Side-chain replacements in an antibody Fv modelled against a POTRA domain-containing protein

The target, a POTRA domain-containing protein from Alphaproteobacteria, was represented by this sequence: MKLFNWLLGVSFCFLNSYGEKMSYVPGTEDIPLMEGTSHITEEPNVFDASQGRVSISKVISSSQIREIESFYENSLVNLGWKGLSKNKYQRGNQLLDIKIDPMGEKTLITFELKESR

The starting antibody Fv had these heavy-chain and light-chain sequences: VH: QVQLVQSGAEVKKPGSSVKVSCKASGGFLSDSIISWVRQAPGQGLEWMGGILPVFRATNYAQKFQGRVTITADESTSTAYMELSSLRSEDTAVYYCARESYEPSPDSGTLALVFSIWGQGTTVTVSS VL: QSALTQPASVSASPGQSITISCTGTSSDSLERYGVSWYQQHPGKAPKLLIFDNSNRPSGVSHRFSGSKSGNTASLTISGLQAEDEADYYCASRRGGNPAVFGTGTKVTVL

Modelled complex:
Amino acid sequence: MKLFNWLLGVSFCFLNSYGEKMSYVPGTEDIPLMEGTSHITEEPNVFDASQGRVSISKVISSSQIREIESFYENSLVNLGWKGLSKNKYQRGNQLLDIKIDPMGEKTLITFELKESR
Amino acid sequence: QVQLVQSGAEVKKPGSSVKVSCKASGGFLSDSIISWVRQAPGQGLEWMGGILPVFRATNYAQKFQGRVTITADESTSTAYMELSSLRSEDTAVYYCARESYEPSPDSGTLALVFSIWGQGTTVTVSS
Amino acid sequence: QSALTQPASVSASPGQSITISCTGTSSDSLERYGVSWYQQHPGKAPKLLIFDNSNRPSGVSHRFSGSKSGNTASLTISGLQAEDEADYYCASRRGGNPAVFGTGTKVTVL
Repeated sequence: MKLFNWLLGVSFCFLNSYGEKMSYVPGTEDIPLMEGTSHITEEPNVFDASQGRVSISKVISSSQIREIESFYENSLVNLGWKGLSKNKYQRGNQLLDIKIDPMGEKTLITFELKESR
Repeated sequence: QVQLVQSGAEVKKPGSSVKVSCKASGGFLSDSIISWVRQAPGQGLEWMGGILPVFRATNYAQKFQGRVTITADESTSTAYMELSSLRSEDTAVYYCARESYEPSPDSGTLALVFSIWGQGTTVTVSS
Repeated sequence: QSALTQPASVSASPGQSITISCTGTSSDSLERYGVSWYQQHPGKAPKLLIFDNSNRPSGVSHRFSGSKSGNTASLTISGLQAEDEADYYCASRRGGNPAVFGTGTKVTVL
């Protein structure tokens, strides 16, 4: 589990909030799931490519496209991802492409994660 | 609308290979999966493997690992399945199918389903 | 390899209702994954009937309904008609990416 504040204030700062489950995009260790997002069924599609692993995860959000883009631009940079272009990020051997498409009144978010070996 | 059109029937000898094509009218989507499913006479459906054509990334059923090769040519929107070291029990109809995510109305989730199927390709392996 | 378990055959007269079961295994449990159902007429490719346990794609008759409880999914065909005579397969996914199909059920309309 990703407990990132083990030192002094951790036990008291997280006492009541530890009843809350940390939510991440399926198939990732730490890409946050935006509030108001519904998961696809529990696991990503995982495929093998010549240069490494490809994982595709999809979620459905009630948020507007601009809200989603702003959320990930802010959160991913704070988690050490470097923005390469709009909705494209790199961290170490990982490349993340976020595709955001309207789907009626909802929004479909596709996370394409490539991890090189 | 998308259609999957497969190559014609084949008669093969044991020990040979077969390569079946599957053309996707309307092209490949970046998140589309083209899967291969076979059906021996009087038998059920058996998933063999699939490909993400844009990434050229594959996943094979363990039973076929080492004998099956699935490829795709994005410029012609065509996927291929090659099965080597053929045996008589490989006699079957071979289908390509596109897996698509379908929104579930009340749950807010997506289901991955075999939404579109090719017409099937009969491969007969006989001595 | 494992397959989801279905009855081999079911038969009924026109106008009746039938239910086809689909039971997962310990390695291919249906509790976590949505179940889809496919209809296959002789000599034809399969056609999607039901996805995510109970949803009908556009163009599928309301006579087809699906449900899931625990490790068992069910397809019900009400008002059975001659054209419903076909093979029916459930399908689900395992962890990772493999798909698994049921053993298939032949429906005969008497």

The site lay mostly on β-strands, and residues are numbered sequentially along each chain. In the starting design, heavy-chain CDR-H1 and CDR-H2 covered a hydrophobic patch formed by target F47, A49, V54 and I56. CDR-H3 reached target I40, K58, I60 and M103, while the light chain met target E42 and E43. Nothing was measured at the bench: all structures were predicted, and each effect was judged from the computed interface. Each candidate was compared with the template, the best design up to that point.

Heavy-chain L110→F + light-chain G96→S was predicted to diminish binding. In the template, the CDR-H3 leucine lay against target I40, K58, I60 and L108, and the glycine's backbone hydrogen-bonded to target E43. The candidate could not be placed reliably, so crowding by either larger residue remained only a possible cause.

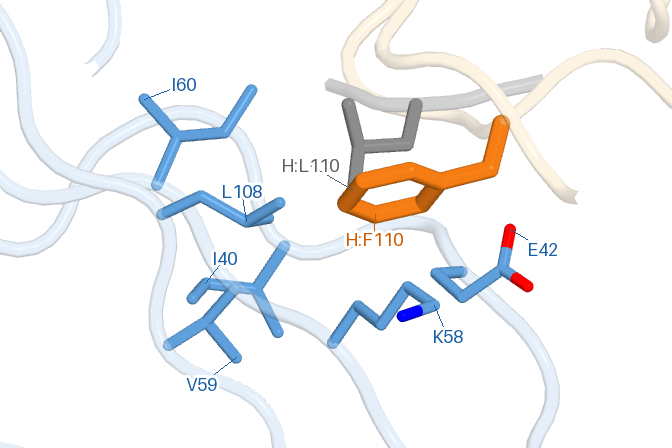
Heavy-chain L110→F near target I40, K58, I60 and L108, with the old side chain in gray, the new one in orange and target residues in blue. Only one of the repeated predictions is pictured each time, with dashes for its possible hydrogen bonds; a bond that most other predictions lack is treated as absent in the text.

With heavy-chain I33→T + light-chain N97→D, computed binding went down. The CDR-H1 isoleucine had rested on target F47, and the CDR-L3 asparagine had grazed target N45. No dependable binding position emerged. A more polar partner for F47 or an added negative charge near an acidic stretch of the target could each have contributed.

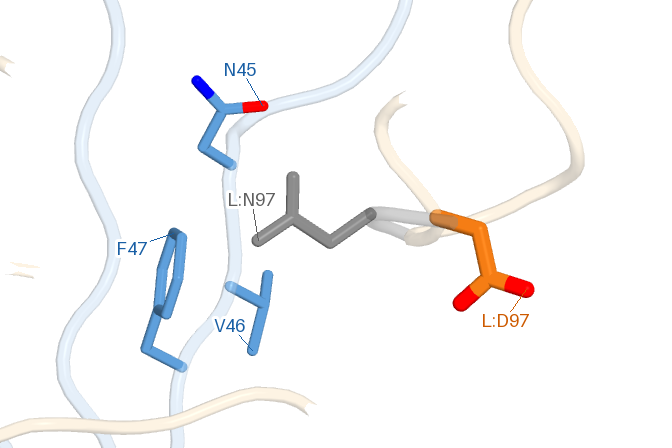
Light-chain N97→D, overlaid on the template's pose, near target N45, V46 and F47.

Heavy-chain L112→V was predicted to be deleterious. This CDR-H3 leucine only brushed target N45, yet shortening it left the complex without a well-defined arrangement. So slight a contact did not explain the result, and the leucine may instead have supported its own loop.

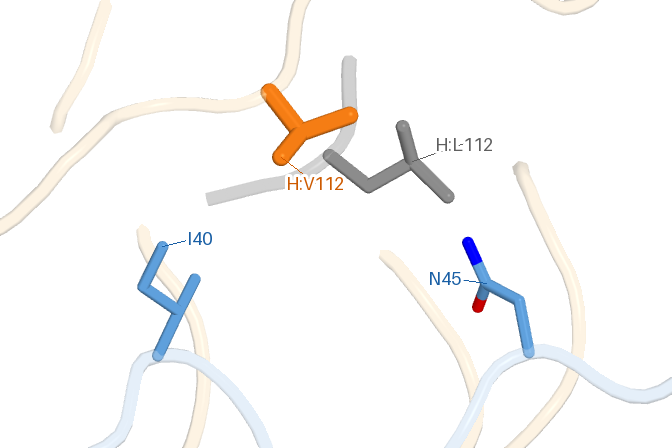
Heavy-chain L112→V beside target I40 and N45.

Heavy-chain L110→S + light-chain N97→P was predicted to impair binding, and the Fv's placement became uncertain. Serine would offer little nonpolar surface to target I40 and I60, while proline would constrain the CDR-L3 backbone near target N45. The two effects could not be separated.

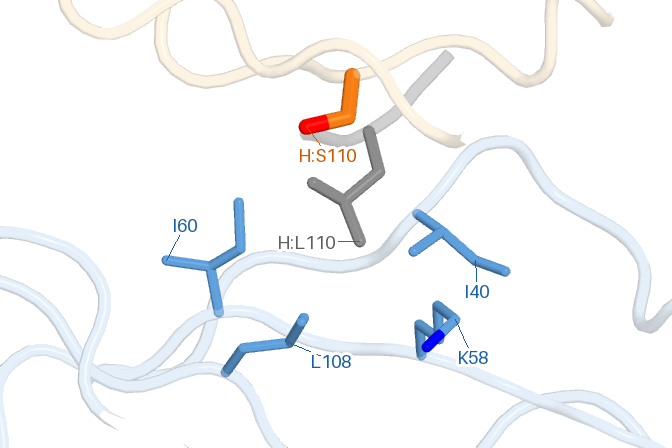
Heavy-chain L110→S, overlaid on the template's pose, among target I40, K58, I60 and L108.

Heavy-chain T58→N was predicted to boost binding greatly. Both residues at this CDR-H2 position formed the same main-chain hydrogen bond with target D48, so the local contact did not account for the gain. Elsewhere, heavy-chain P103 gained contact with target H39 and I60, and the backbone of heavy-chain S104 bonded to H39. Heavy-chain Y101 lost its bond to target N45, and heavy-chain L110 left target L108. The replacement may have acted indirectly, by reseating CDR-H3. This candidate became the template.

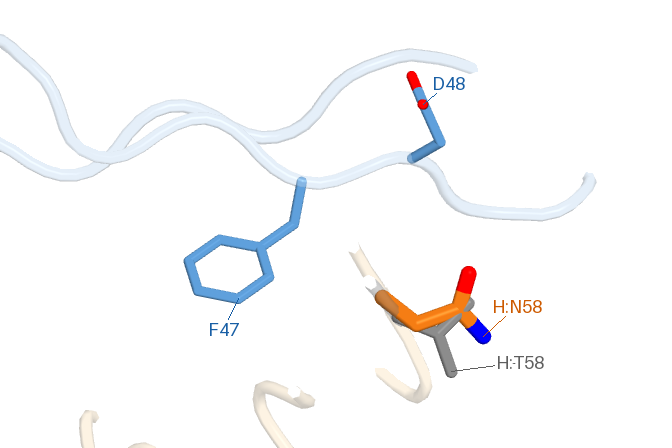
Heavy-chain T58→N next to target F47 and D48.

Computed binding fell sharply with heavy-chain L110→W + light-chain D52→G. The leucine now lay against target I40, T41, K58 and I60, its backbone paired with I40, and the CDR-L2 aspartate sat near the like-charged target E42. No credible complex was obtained. Any relief of repulsion may have been outweighed by the bulk of tryptophan, although neither replacement was tested alone.

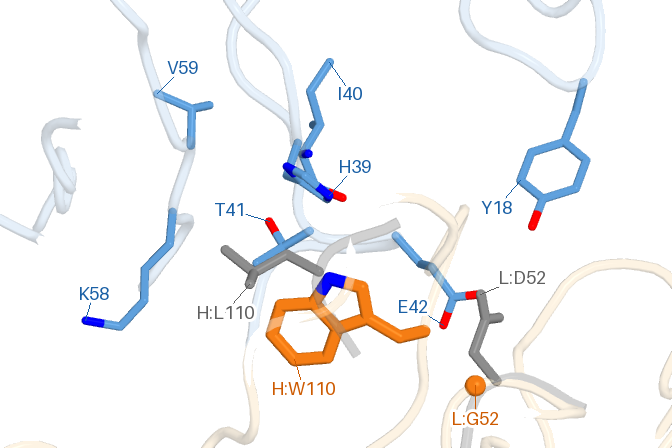
Heavy-chain L110→W + light-chain D52→G, overlaid on the template's pose, near target I40, T41, E42 and K58.

Heavy-chain F55→Y was predicted to be neutral. The CDR-H2 ring kept its contacts with target V54, E112 and K114, and the new hydroxyl hydrogen-bonded to E112. Such a bond can be offset by the cost of stripping water from both partners. The template was unchanged.

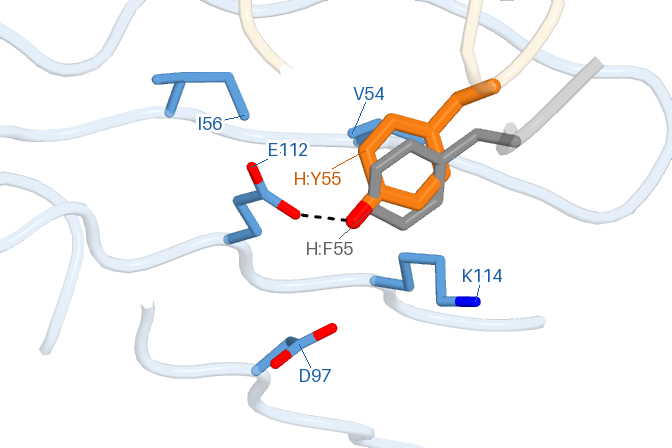
Heavy-chain F55→Y beside target V54, E112 and K114.

Heavy-chain L110→R was predicted to be strongly deleterious, and no reliable binding position was found. Arginine would bring a long, charged side chain to the surface that leucine had covered, between the nonpolar target I40 and I60 and beside the positive K58. As a lone replacement, it showed that this position mattered in itself.

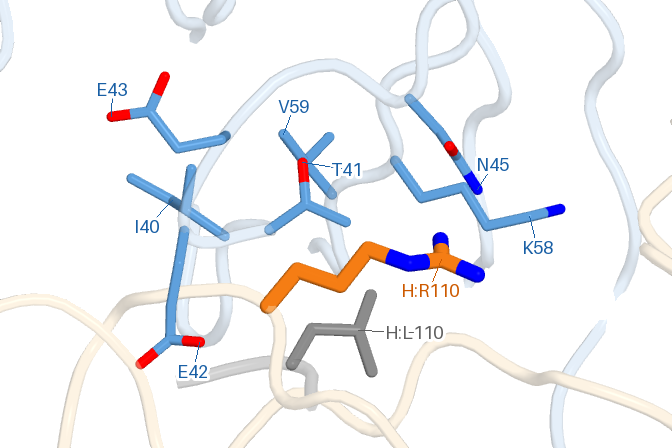
Heavy-chain L110→R, overlaid on the template's pose, near target I40, T41, K58 and V59.

For heavy-chain I33→Y, computed binding dropped steeply. Tyrosine still contacted target F47, as isoleucine had, so no lost contact explained the decline. The larger ring possibly fitted less well among the neighbouring antibody loops.

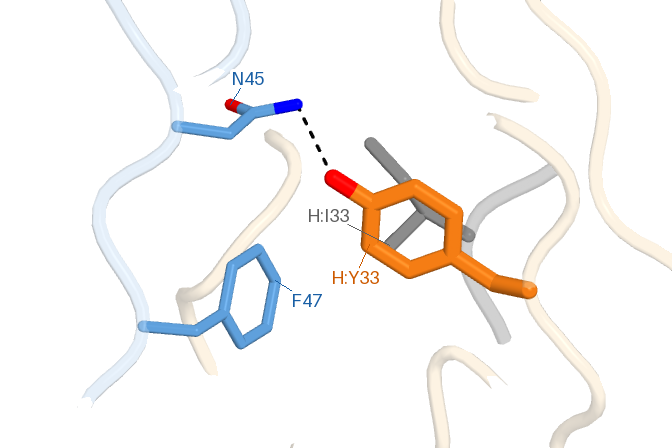
Heavy-chain I33→Y near target N45 and F47.

Light-chain Y33→Q was predicted to impair binding severely. The CDR-L1 tyrosine had lain along target E42 and E43 and hydrogen-bonded to E43, whereas glutamine made no lasting contact. Heavy-chain S107 also lost its backbone bond to target H39, although heavy-chain Y101 regained target N45. Polarity alone seemed a poor substitute for a rigid ring that both covered the glutamates and positioned a hydroxyl.

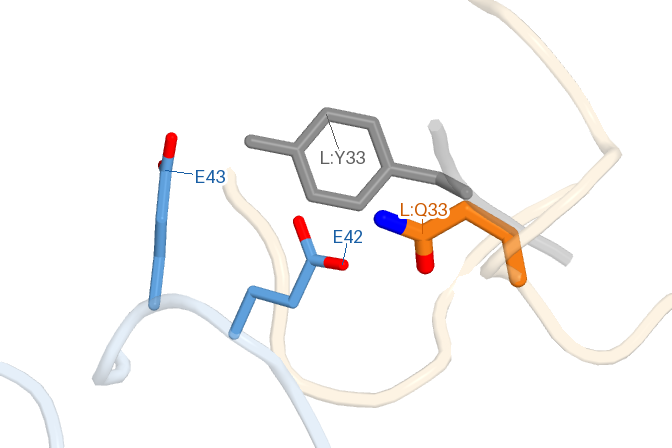
Light-chain Y33→Q beside target E42 and E43.

Heavy-chain G108→S + L110→Y was predicted to diminish binding greatly. Both original residues had paired their backbones with target I40, and the candidate had no trustworthy placement. Serine may have disfavoured a loop conformation open to glycine, or tyrosine may have been too large for the leucine's space.

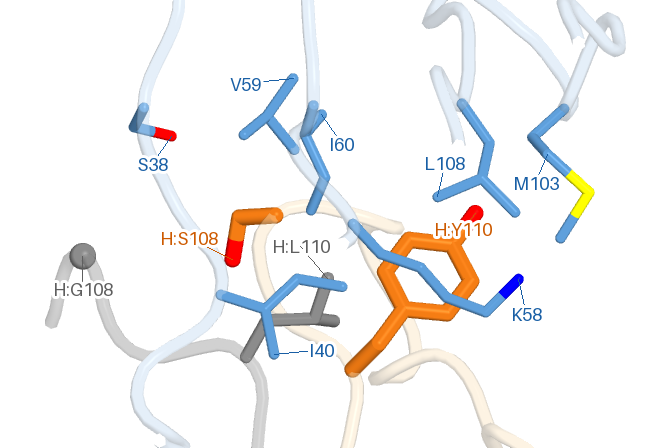
Heavy-chain G108→S + L110→Y near target S38, I40, K58 and I60.

A large fall in computed binding followed heavy-chain T109→G. Threonine had rested against target E42, while glycine only skimmed target I40 and I60. Heavy-chain P103 lost target H39 and I60, and heavy-chain S104 lost its bond to H39. Contacts gained by heavy-chain D31 with target K58 and heavy-chain Y101 with target N45 did not compensate. The threonine probably helped hold CDR-H3 in shape.

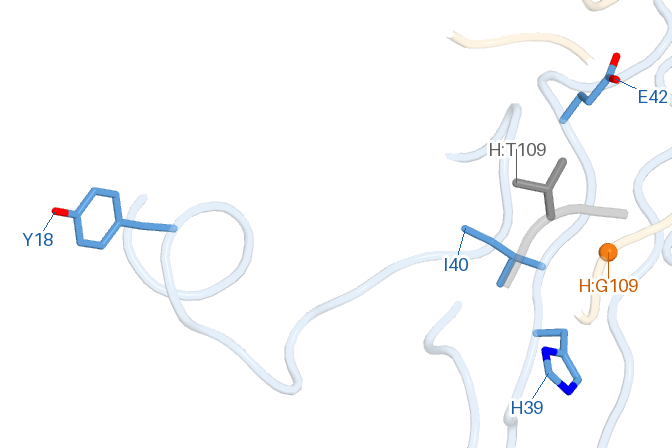
Heavy-chain T109→G near target H39, I40 and E42.

Heavy-chain P103→Y was predicted to be highly deleterious. Tyrosine kept the proline's contacts with target I60 and M103 but not H39. The backbone bonds from heavy-chain S104 to target H39 and from heavy-chain G108 to target I40 disappeared, and heavy-chain Y101 exchanged target T41 for N45. Proline's compact, restrained ring appeared to keep the loop aligned with the target strand.

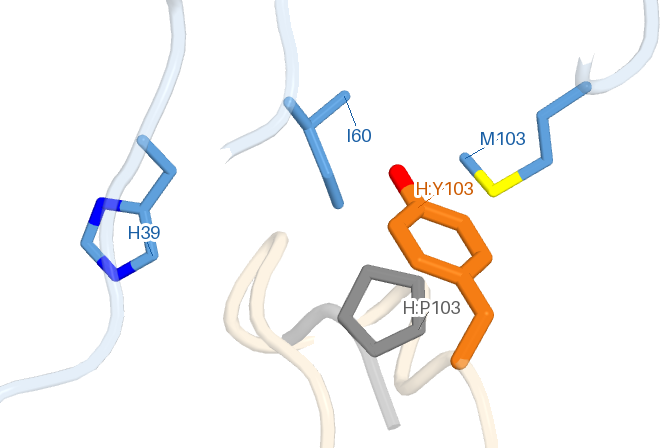
Heavy-chain P103→Y near target H39, I60 and M103.

Light-chain G95→T was predicted to improve binding. The CDR-L3 glycine had made no persistent contact, and threonine only grazed target E43. However, hydrogen bonds appeared between the backbones of light-chain G96 and target V46, between heavy-chain Y101 and target N45, and between heavy-chain T109 and target S17, while heavy-chain L110 lost some packing against target I40. Threonine may have steadied CDR-L3 in a useful conformation. The replacement joined heavy-chain T58→N in the template.

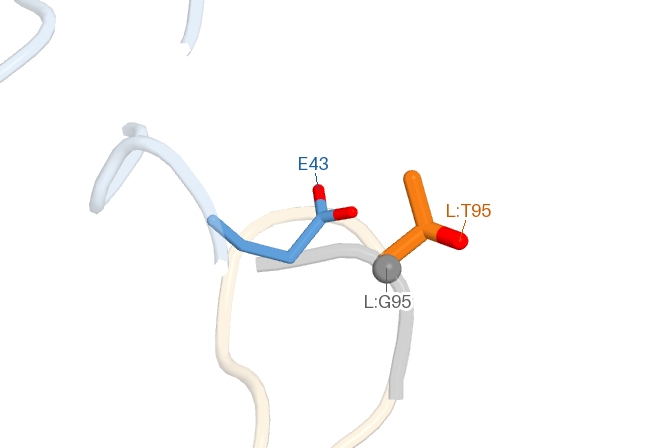
Light-chain G95→T beside target E43.

With heavy-chain L112→I, computed binding went down substantially and the complex was poorly defined. The leucine's marginal contact with target N45 again offered little explanation. Isoleucine matches leucine in size but, like valine, branches next to the backbone, which suggested that side-chain shape mattered within CDR-H3.

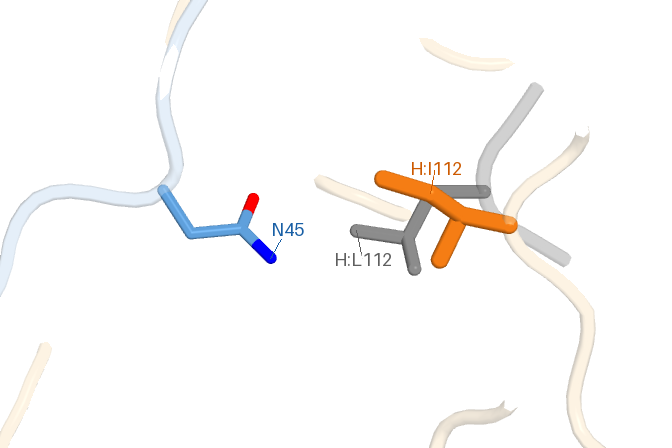
Heavy-chain L112→I beside target N45.

Heavy-chain L29→S + F55→Y was predicted to be beneficial. The CDR-H1 leucine had no stable contact with the target, and serine lightly touched target K99. Tyrosine retained target V54, E112 and K114, gave up I56 and hydrogen-bonded to E112. Heavy-chain S30 also bonded to E112, and heavy-chain L52 reached V54, although heavy-chain D31 came near the like-charged E112. The earlier neutral prediction for F55→Y pointed to the serine or the combination, but the template had since changed and L29→S was never tested alone. Both replacements were carried forward.

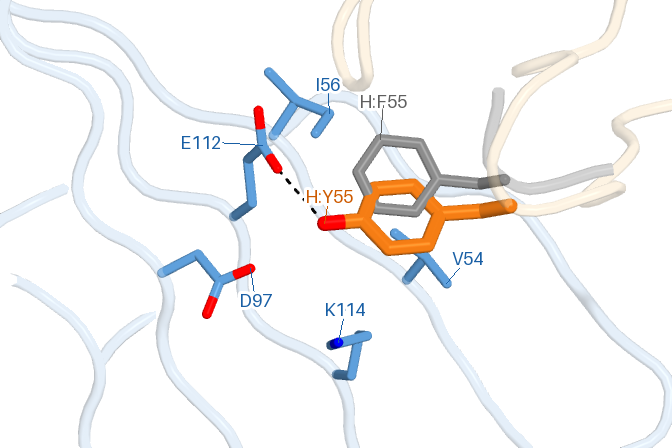
Heavy-chain F55→Y near target V54, I56, E112 and K114.

Heavy-chain Y101→R + L110→T was predicted to diminish binding sharply. Tyrosine had contacted target T41 and K58 and hydrogen-bonded to N45, whereas arginine merely lay against N45. Leucine had spanned target H39, I40, T41, K58, V59 and I60, but threonine only brushed T41. Heavy-chain P103 shifted from target M103 to L108, and heavy-chain S104 and S107 lost their bonds to target H39. Either replacement could have loosened the loop.

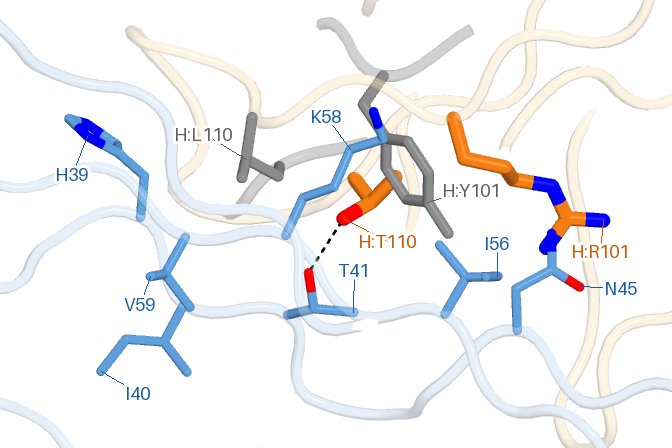
Heavy-chain Y101→R + L110→T near target H39, I40, T41, N45 and K58.

The best design overall carried heavy-chain L29→S + F55→Y + T58→N and light-chain G95→T. Its interface was confidently modelled, and its predicted binding far exceeded that of the starting design.

Its sequences were: VH: QVQLVQSGAEVKKPGSSVKVSCKASGGFSSDSIISWVRQAPGQGLEWMGGILPVYRANNYAQKFQGRVTITADESTSTAYMELSSLRSEDTAVYYCARESYEPSPDSGTLALVFSIWGQGTTVTVSS VL: QSALTQPASVSASPGQSITISCTGTSSDSLERYGVSWYQQHPGKAPKLLIFDNSNRPSGVSHRFSGSKSGNTASLTISGLQAEDEADYYCASRRTGNPAVFGTGTKVTVL

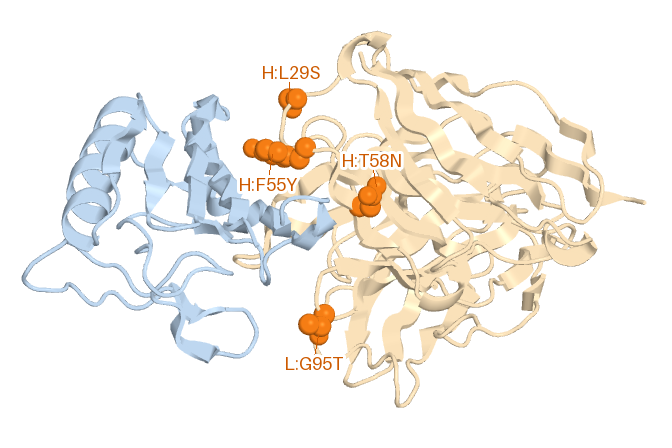
The final complex, with the target in pale blue, the Fv in pale orange and side chains that differ from the start as orange spheres.

The predictions favoured a CDR-H3 that laid its backbone against target H39 and I40, with heavy-chain L110 covering the surface around target I40, K58 and I60. Every candidate lacking that leucine fared worse, although only arginine was tested alone. Heavy-chain P103, T109 and L112 also appeared to shape the loop, and the design retained heavy-chain Y101 and G108. Around target F47 and V54, the preferred design presented the nonpolar heavy-chain I33, L52 and A57, with either phenylalanine or tyrosine suiting heavy-chain position 55. Complementary charges paired heavy-chain D31 with target K58 and K99 and light-chain R32 with target E20, while target E43 was better served by light-chain Y33 than by glutamine.

Predicted gains came with small polar residues at positions whose side chains had little direct contact: heavy-chain N58, light-chain T95 and, alongside heavy-chain Y55, heavy-chain S29. In the heavy chain, the predictions argued against positive charge at position 110, tyrosine at 33 or 103, glycine at 109 and β-branching at 112.